Design review of a minibinder against a MaoC family dehydratase domain

A glutamate in a surface loop was the most distinctive residue of this site, with a tyrosine, a histidine and a lysine from the binder's helix gathered around it. The target was a MaoC family dehydratase N-terminal domain-containing protein, and the binder was an 81-residue miniprotein. All structures were modelled, and every effect on binding is a computed judgement of the interface, not a measurement.

Target sequence: MDDPPRPQAPRYPAHPEETVLHPPPYHVEPEKIREFAAAVGETGAACHDEAAARALGHPGLLAPPTFLTVPAARAEDALLRRVGFAPEGLVHREQRIRLHRPVRAGDVLHPVVRLRQARPLAGRRVVTVTTEFWDAEGAPVGILDSTLLLPAGAQPARGHRHDTTAQEELA

Starting binder: MELDIRIRVRRDDDPDDDLKIHDKDDDDDDDDGKIRAIVRVRKGPLIVELEVTTDDDDDAYSGDYIIRHLMKLIVLLKRQL

In silico complex, binder last:
Amino acid sequence: MDDPPRPQAPRYPAHPEETVLHPPPYHVEPEKIREFAAAVGETGAACHDEAAARALGHPGLLAPPTFLTVPAARAEDALLRRVGFAPEGLVHREQRIRLHRPVRAGDVLHPVVRLRQARPLAGRRVVTVTTEFWDAEGAPVGILDSTLLLPAGAQPARGHRHDTTAQEELA
Amino acid sequence: MELDIRIRVRRDDDPDDDLKIHDKDDDDDDDDGKIRAIVRVRKGPLIVELEVTTDDDDDAYSGDYIIRHLMKLIVLLKRQL
């Protein structure tokens, strides 16, 4: 026994508060709102036309109500990379979006992403992730919860970091 | 404002989740100020469920707008499945 195990905190968080990331702030850009709106078939003028959005009292384009999935996917990816879960074959089983106020172009969203649970299920792994979004004044904007299924054999990865474009289906 | 959207993909043979689903329920549309809708779409062995609860008087997103948005999202999800 040459090298003893490293004395460290538990490798697998038993409680969500043990793995928390604060990814960089997400700047809501008008072109991303247009791109997202087009991808989901949203035709509302306030999502595409700044003058229409301003006429309705918004300082910039109004994001569709499911827009938080865009910055949440980036935050989730960062969390999965931190804990070493390989993203290949990952499937979103469930998402819950609680929106406290609309998102508009020009918003700066401060994400806090937490691993809530990671447990085996019938040869797969179920991972639950919560991403909270706060504005620049510290007020809550919304919360996105994701339940992710990882394929059989998905373990903390050891350097199989690859392109994760397969997860951007909604964008 | 309070908008709560849930999107779930399950297999057709899953046991019913009646704890979460009382169908829909705004049959009276009283002044509770809440709208609740559930949409289910089948694609082969998979069912995509969308559930939304929102305040009726949301000035950014009317209830009709939210329903139409979710229906468009279902069409997109069906093409991916």

That glutamate was target E42, and its binder partners were Y65, H69 and K72. Farther along the helix, binder L76 rested on target V40. The binder's first strand paired with a target strand, with L3, I5, I7 and V9 making backbone hydrogen bonds to target L99, I97, Q95 and R93, respectively. From a binder loop, Y61 lay against target L62, P64, P65 and P102. Each mutant was built from and compared with the working design, meaning the best one so far.

Mutant 1. L3→M had no predicted effect on binding. The methionine kept the strand's backbone bond to target L99 but moved its side-chain contact from L99 to P65, which binder I5 now also touched. One nonpolar contact seemed to replace another, and the working design stayed as it was.

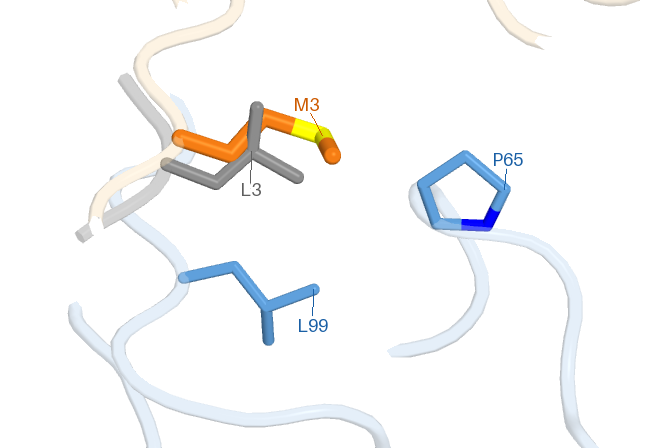
Binder L3→M beside target P65 and L99, with the old side chain gray, the new one orange and target residues blue. The close-ups each come from a single predicted structure, whose polar contacts are dashed; the discussion ignores those that don't recur across predictions.

Mutant 2. Q80→K was expected to leave the binder about equally potent. Neither side chain held a lasting contact with the target from this late position in the helix. Binder H69 picked up target P64 without evident benefit, and the change was not kept.

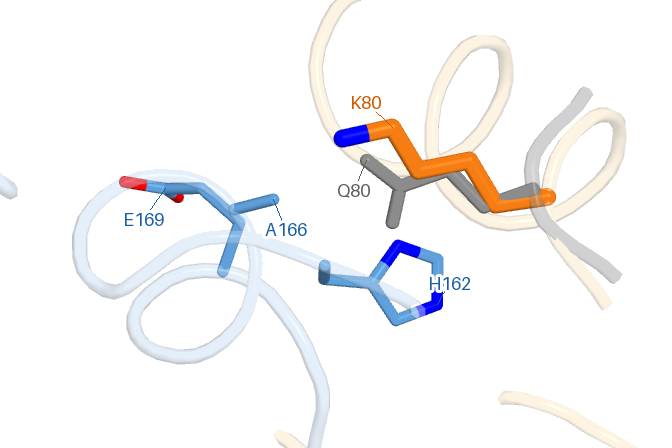
Binder Q80→K with target H162, A166 and E169.

Mutant 3. With R6→K and Y61→R, predicted affinity came out far behind the working design. No reliable binding pose emerged. Binder R6 had lain against the like-charged target R96, and lysine retained that charge. Y61 had fitted among leucine and proline side chains and hydrogen-bonded to the backbone of target A63. Putting a charge there was the likelier problem, although this pair could not establish it.

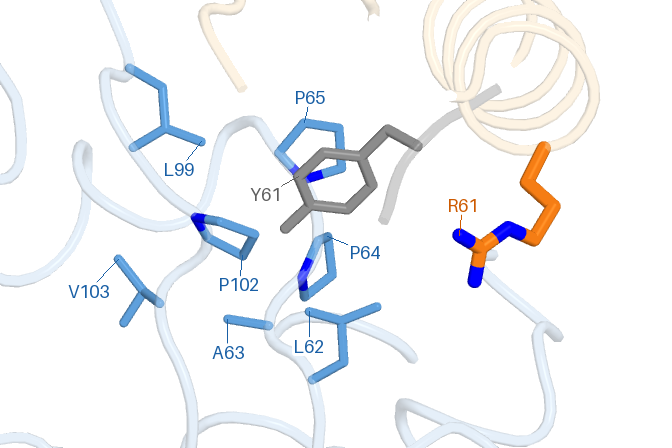
Binder Y61→R, laid onto the earlier pose, among target L62, A63, P64, P65, L99, P102 and V103.

Mutant 4. R6→Q with K72→R was computed to be unfavorable. Glutamine still lay on target R96 and removed the like-charge pairing. In the helix, arginine hydrogen-bonded to the backbone of target G41 but lacked the salt bridge that lysine had made with E42. That loss may have outweighed any relief on the strand, but neither change was tested alone.

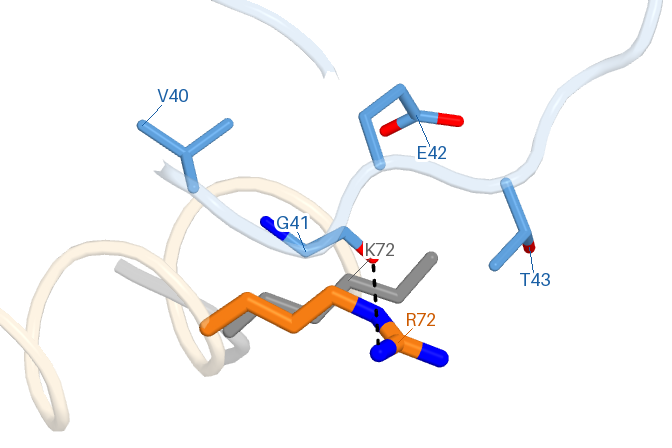
Binder K72→R beside target V40, G41, E42 and T43.

Mutant 5. L3→M with H69→A was predicted to make the binder less potent. Histidine had hydrogen-bonded to target E42 and T66 and rested on P65, whereas alanine kept no stable contact. The pose shifted, and binder Y65 also lost its bond to E42, while new contacts along the strand did not compensate. Since L3→M alone had been neutral, removing the histidine was the probable cause.

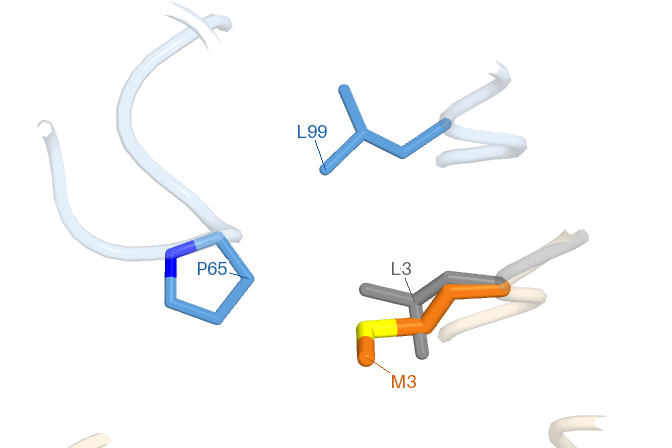
Binder L3→M with target P65 and L99.

Mutant 6. The modelled affinity of the L3→V, R8→I mutant fell behind. Binder L3 had lain on target L99, and R8 on E94. Valine offers less reach, and isoleucine gives up a positive charge beside a glutamate. Either could have mattered, but the pose was too uncertain to show what the new side chains did.

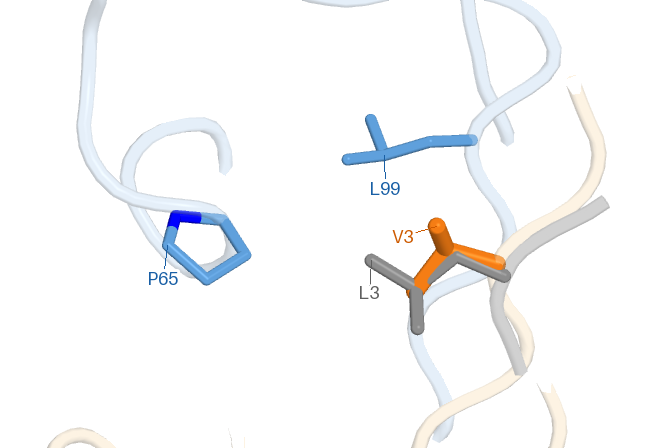
Binder L3→V with target P65 and L99.

Mutant 7. L3→M with L76→F was favorable in the prediction. Methionine again reached target P65. Where binder L76 had touched only target V40, phenylalanine covered both A39 and V40. Given the neutral result for L3→M alone, the broader nonpolar contact probably supplied the gain. Both changes entered the working design.

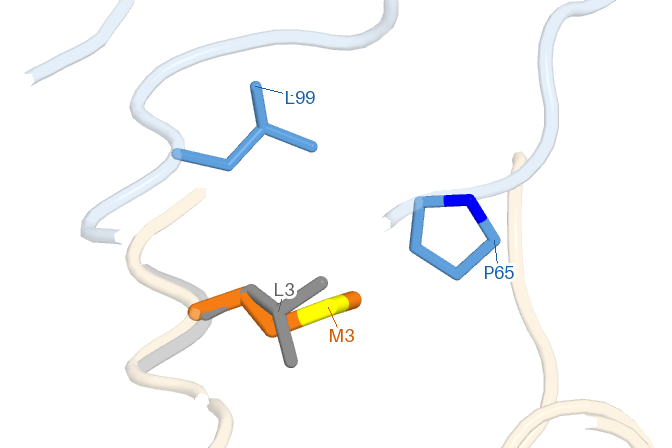
Binder L3→M next to target P65 and L99.

Mutant 8. M3→F with Y61→S was expected to leave the binder far less potent. The complex could not be placed with confidence. Phenylalanine put a rigid ring where methionine had met target P65, and serine removed the ring that had covered L62, P65 and P102. Crowding at one position and an emptied patch at the other were both plausible.

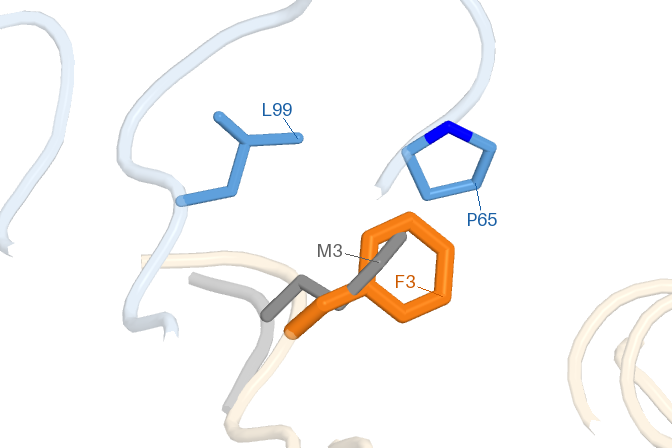
Binder M3→F with target P65 and L99.

Mutant 9. The predicted affinity of the L73→V mutant came out ahead. Leucine had pressed on target V40 and T66, whereas valine only grazed them, and binder K72 now lay against target E42. The shorter side chain may have let the helix settle more comfortably on the site. V73 was carried forward.

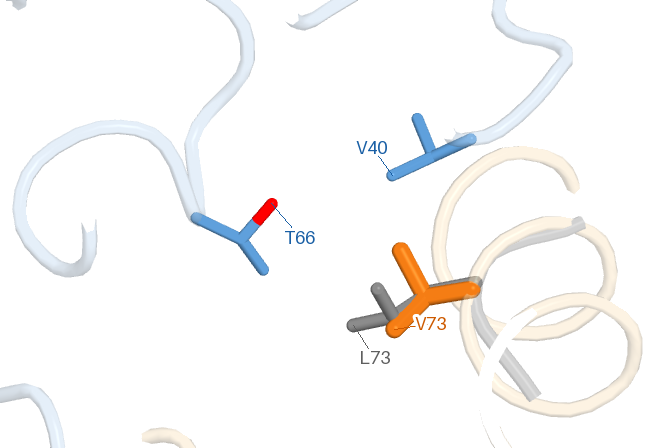
Binder L73→V beside target V40 and T66.

Mutant 10. Y61→R with F76→Y was computed to be strongly unfavorable. No dependable pose was found. Arginine again put a charge into the nonpolar patch around target P65 and P102, while tyrosine added a hydroxyl to the ring lying on target A39 and V40. The echo of mutant 3 pointed toward position 61, leaving the effect of Y76 unresolved.

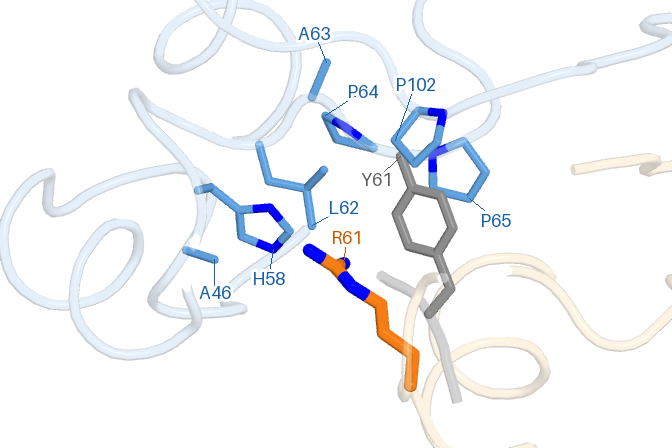
Binder Y61→R, laid onto the earlier pose, with target A46, H58, L62, A63, P64, P65 and P102.

Mutant 11. M3→Y was predicted to render the binder much less potent. This change alone left the pose uncertain. Leucine and methionine had both been accommodated beside target L99 and P65, which suggested room for a flexible aliphatic chain but not a bulky ring. That reading also fitted mutant 8.

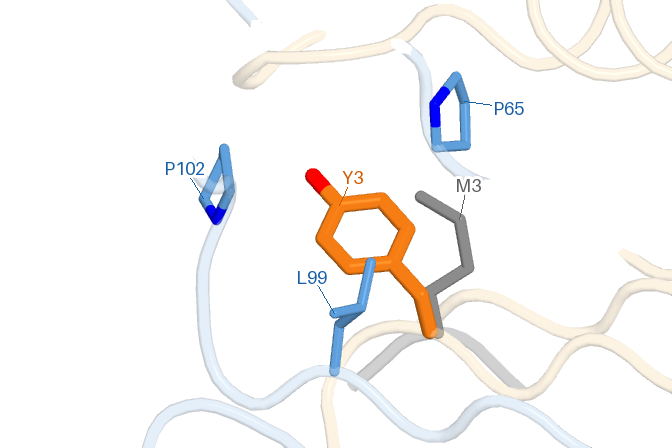
Binder M3→Y with target P65, L99 and P102.

Mutant 12. For L70→F, modelled affinity came out far behind. Leucine had only brushed target T66, while phenylalanine sat against both P65 and T66. However, binder K72 lost its packing and salt bridge with target E42, and binder D4 lost contact with target R98. The ring may have acted as a wedge, gaining local contact at the expense of the wider fit.

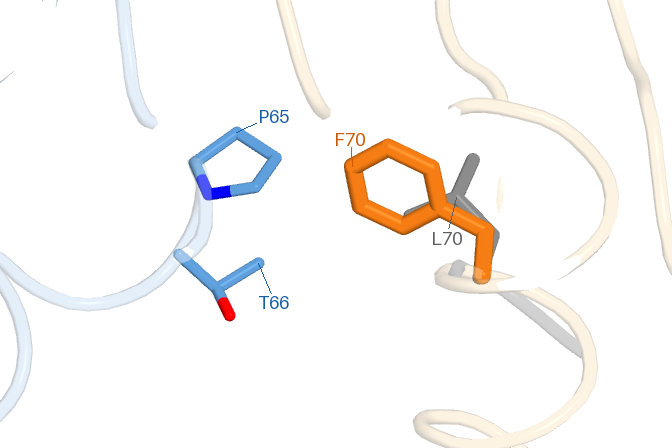
Binder L70→F beside target P65 and T66.

Mutant 13. Y61→K was strongly unfavorable by prediction. Once more there was no trustworthy pose, and this time position 61 was the only change. Lysine would be a poor substitute for a flat ring that covered target L62, P65 and P102 and bonded to the A63 backbone. Losing the tyrosine could therefore also account for mutants 3, 8 and 10.

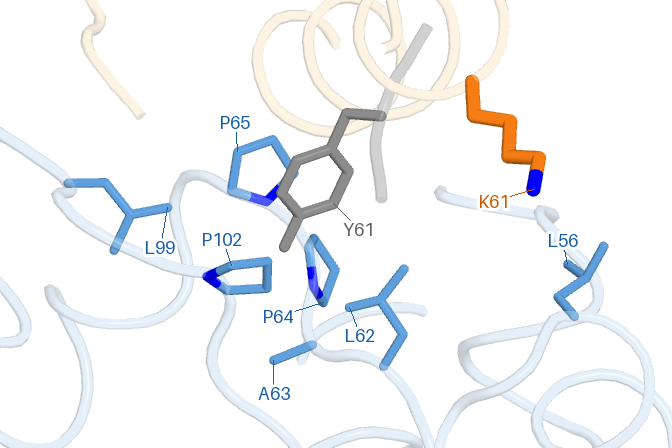
Binder Y61→K, laid onto the earlier pose, among target L56, L62, A63, P64, P65, L99 and P102.

Mutant 14. R6→W with V9→I was expected to make the binder more potent. Tryptophan removed the positive charge beside target R96 and spread across both E94 and R96, whose long side chains can support an aromatic face. Isoleucine preserved the backbone pairing with target R93. The ring was the more visible explanation, but the contributions were not separated. Both changes joined the working design.

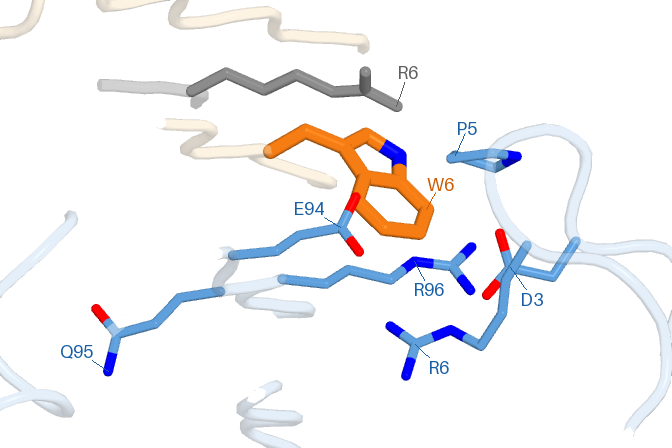
Binder R6→W with the target's D3, P5, R6, E94, Q95 and R96.

Mutant 15. The computed affinity of the M1→F, R10→Y mutant came out behind. Phenylalanine retained methionine's contacts with target L99, R101 and P102 and added H100. Binder position 10 had no persistent target contact before or after. The contacts did not explain the decline.

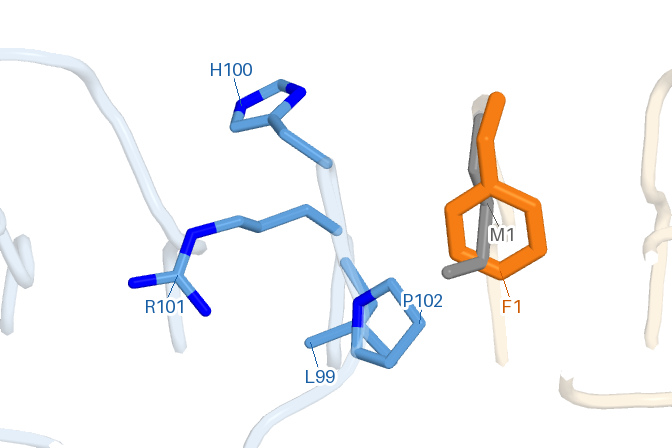
Binder M1→F beside target L99, H100, R101 and P102.

Mutant 16. V73→L was predicted to be unfavorable. Valine had by now settled on target V40, and restoring leucine added T66. Binder H69, however, lost its packing on target E42 and T66, and K72 lost its salt bridge to E42. Together with mutant 9, this suggested that extra bulk here disturbed the neighboring helix contacts.

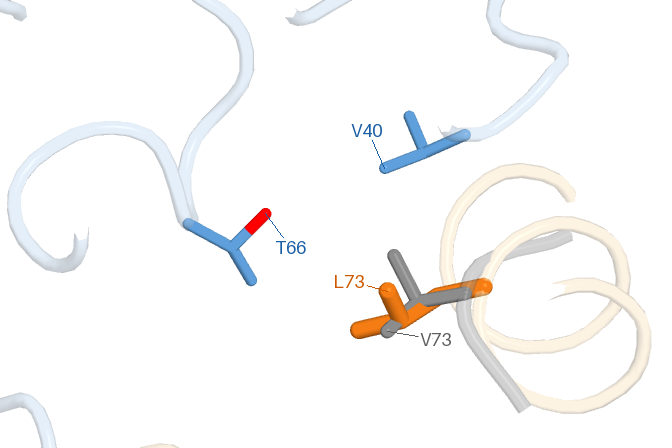
Binder V73→L beside target V40 and T66.

Mutant 17. E2→G with D18→A was expected to leave the binder less potent. Binder E2 had hydrogen-bonded to target H100, whereas glycine merely skimmed L99 and may have loosened the strand. Position 18 had no stable target contact in either form, and a new salt bridge from binder D17 to target R93 did not make up the difference. The glycine was the likelier cause, though it was not isolated.

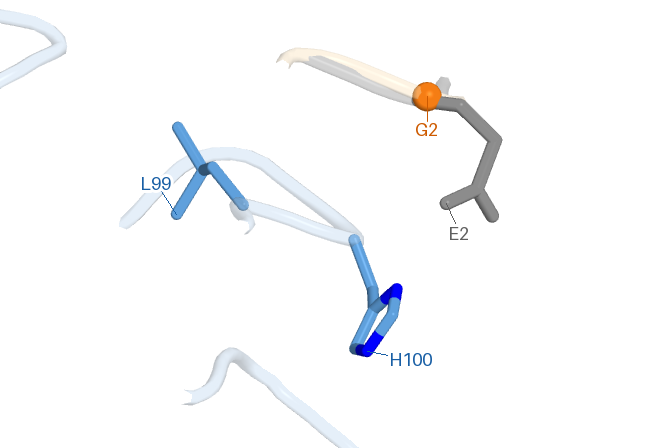
Binder E2→G with target L99 and H100.

The best design was mutant 14, which carried L3→M, R6→W, V9→I, L73→V and L76→F. Its interface was modelled with confidence, and its predicted binding was far better than that of the starting binder.

Final binder: MEMDIWIRIRRDDDPDDDLKIHDKDDDDDDDDGKIRAIVRVRKGPLIVELEVTTDDDDDAYSGDYIIRHLMKVIVFLKRQL

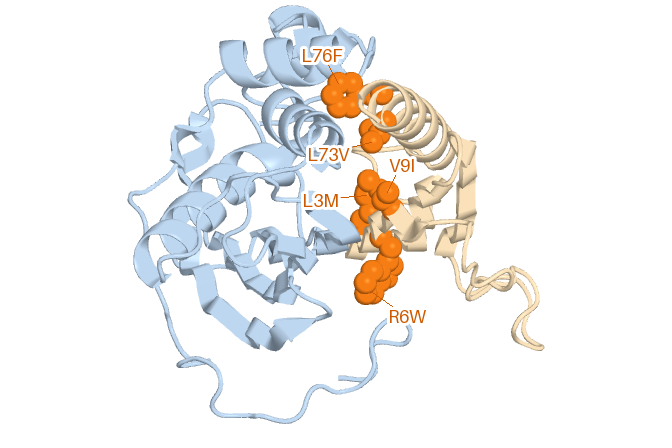
The final complex, with the target pale blue, the binder pale orange and the side chains that differ from the start as orange spheres.

For this target, the predictions favored a binder strand paired along target R93 to L99, with methionine or leucine at binder position 3 and tyrosine at 61 covering the proline-rich patch. They favored Y65, H69 and K72 gathered around target E42, a small valine at 73, and phenylalanine at 76 over target A39 and V40. Tryptophan at 6 with isoleucine at 9, and glutamate retained at 2, were also preferred, on evidence from paired changes. They disfavored a ring at binder position 3 or 70, replacement of Y61 with a charged or small residue, and removal of H69. Added bulk on the helix was not worth its new contacts when it cost the salt bridge to target E42.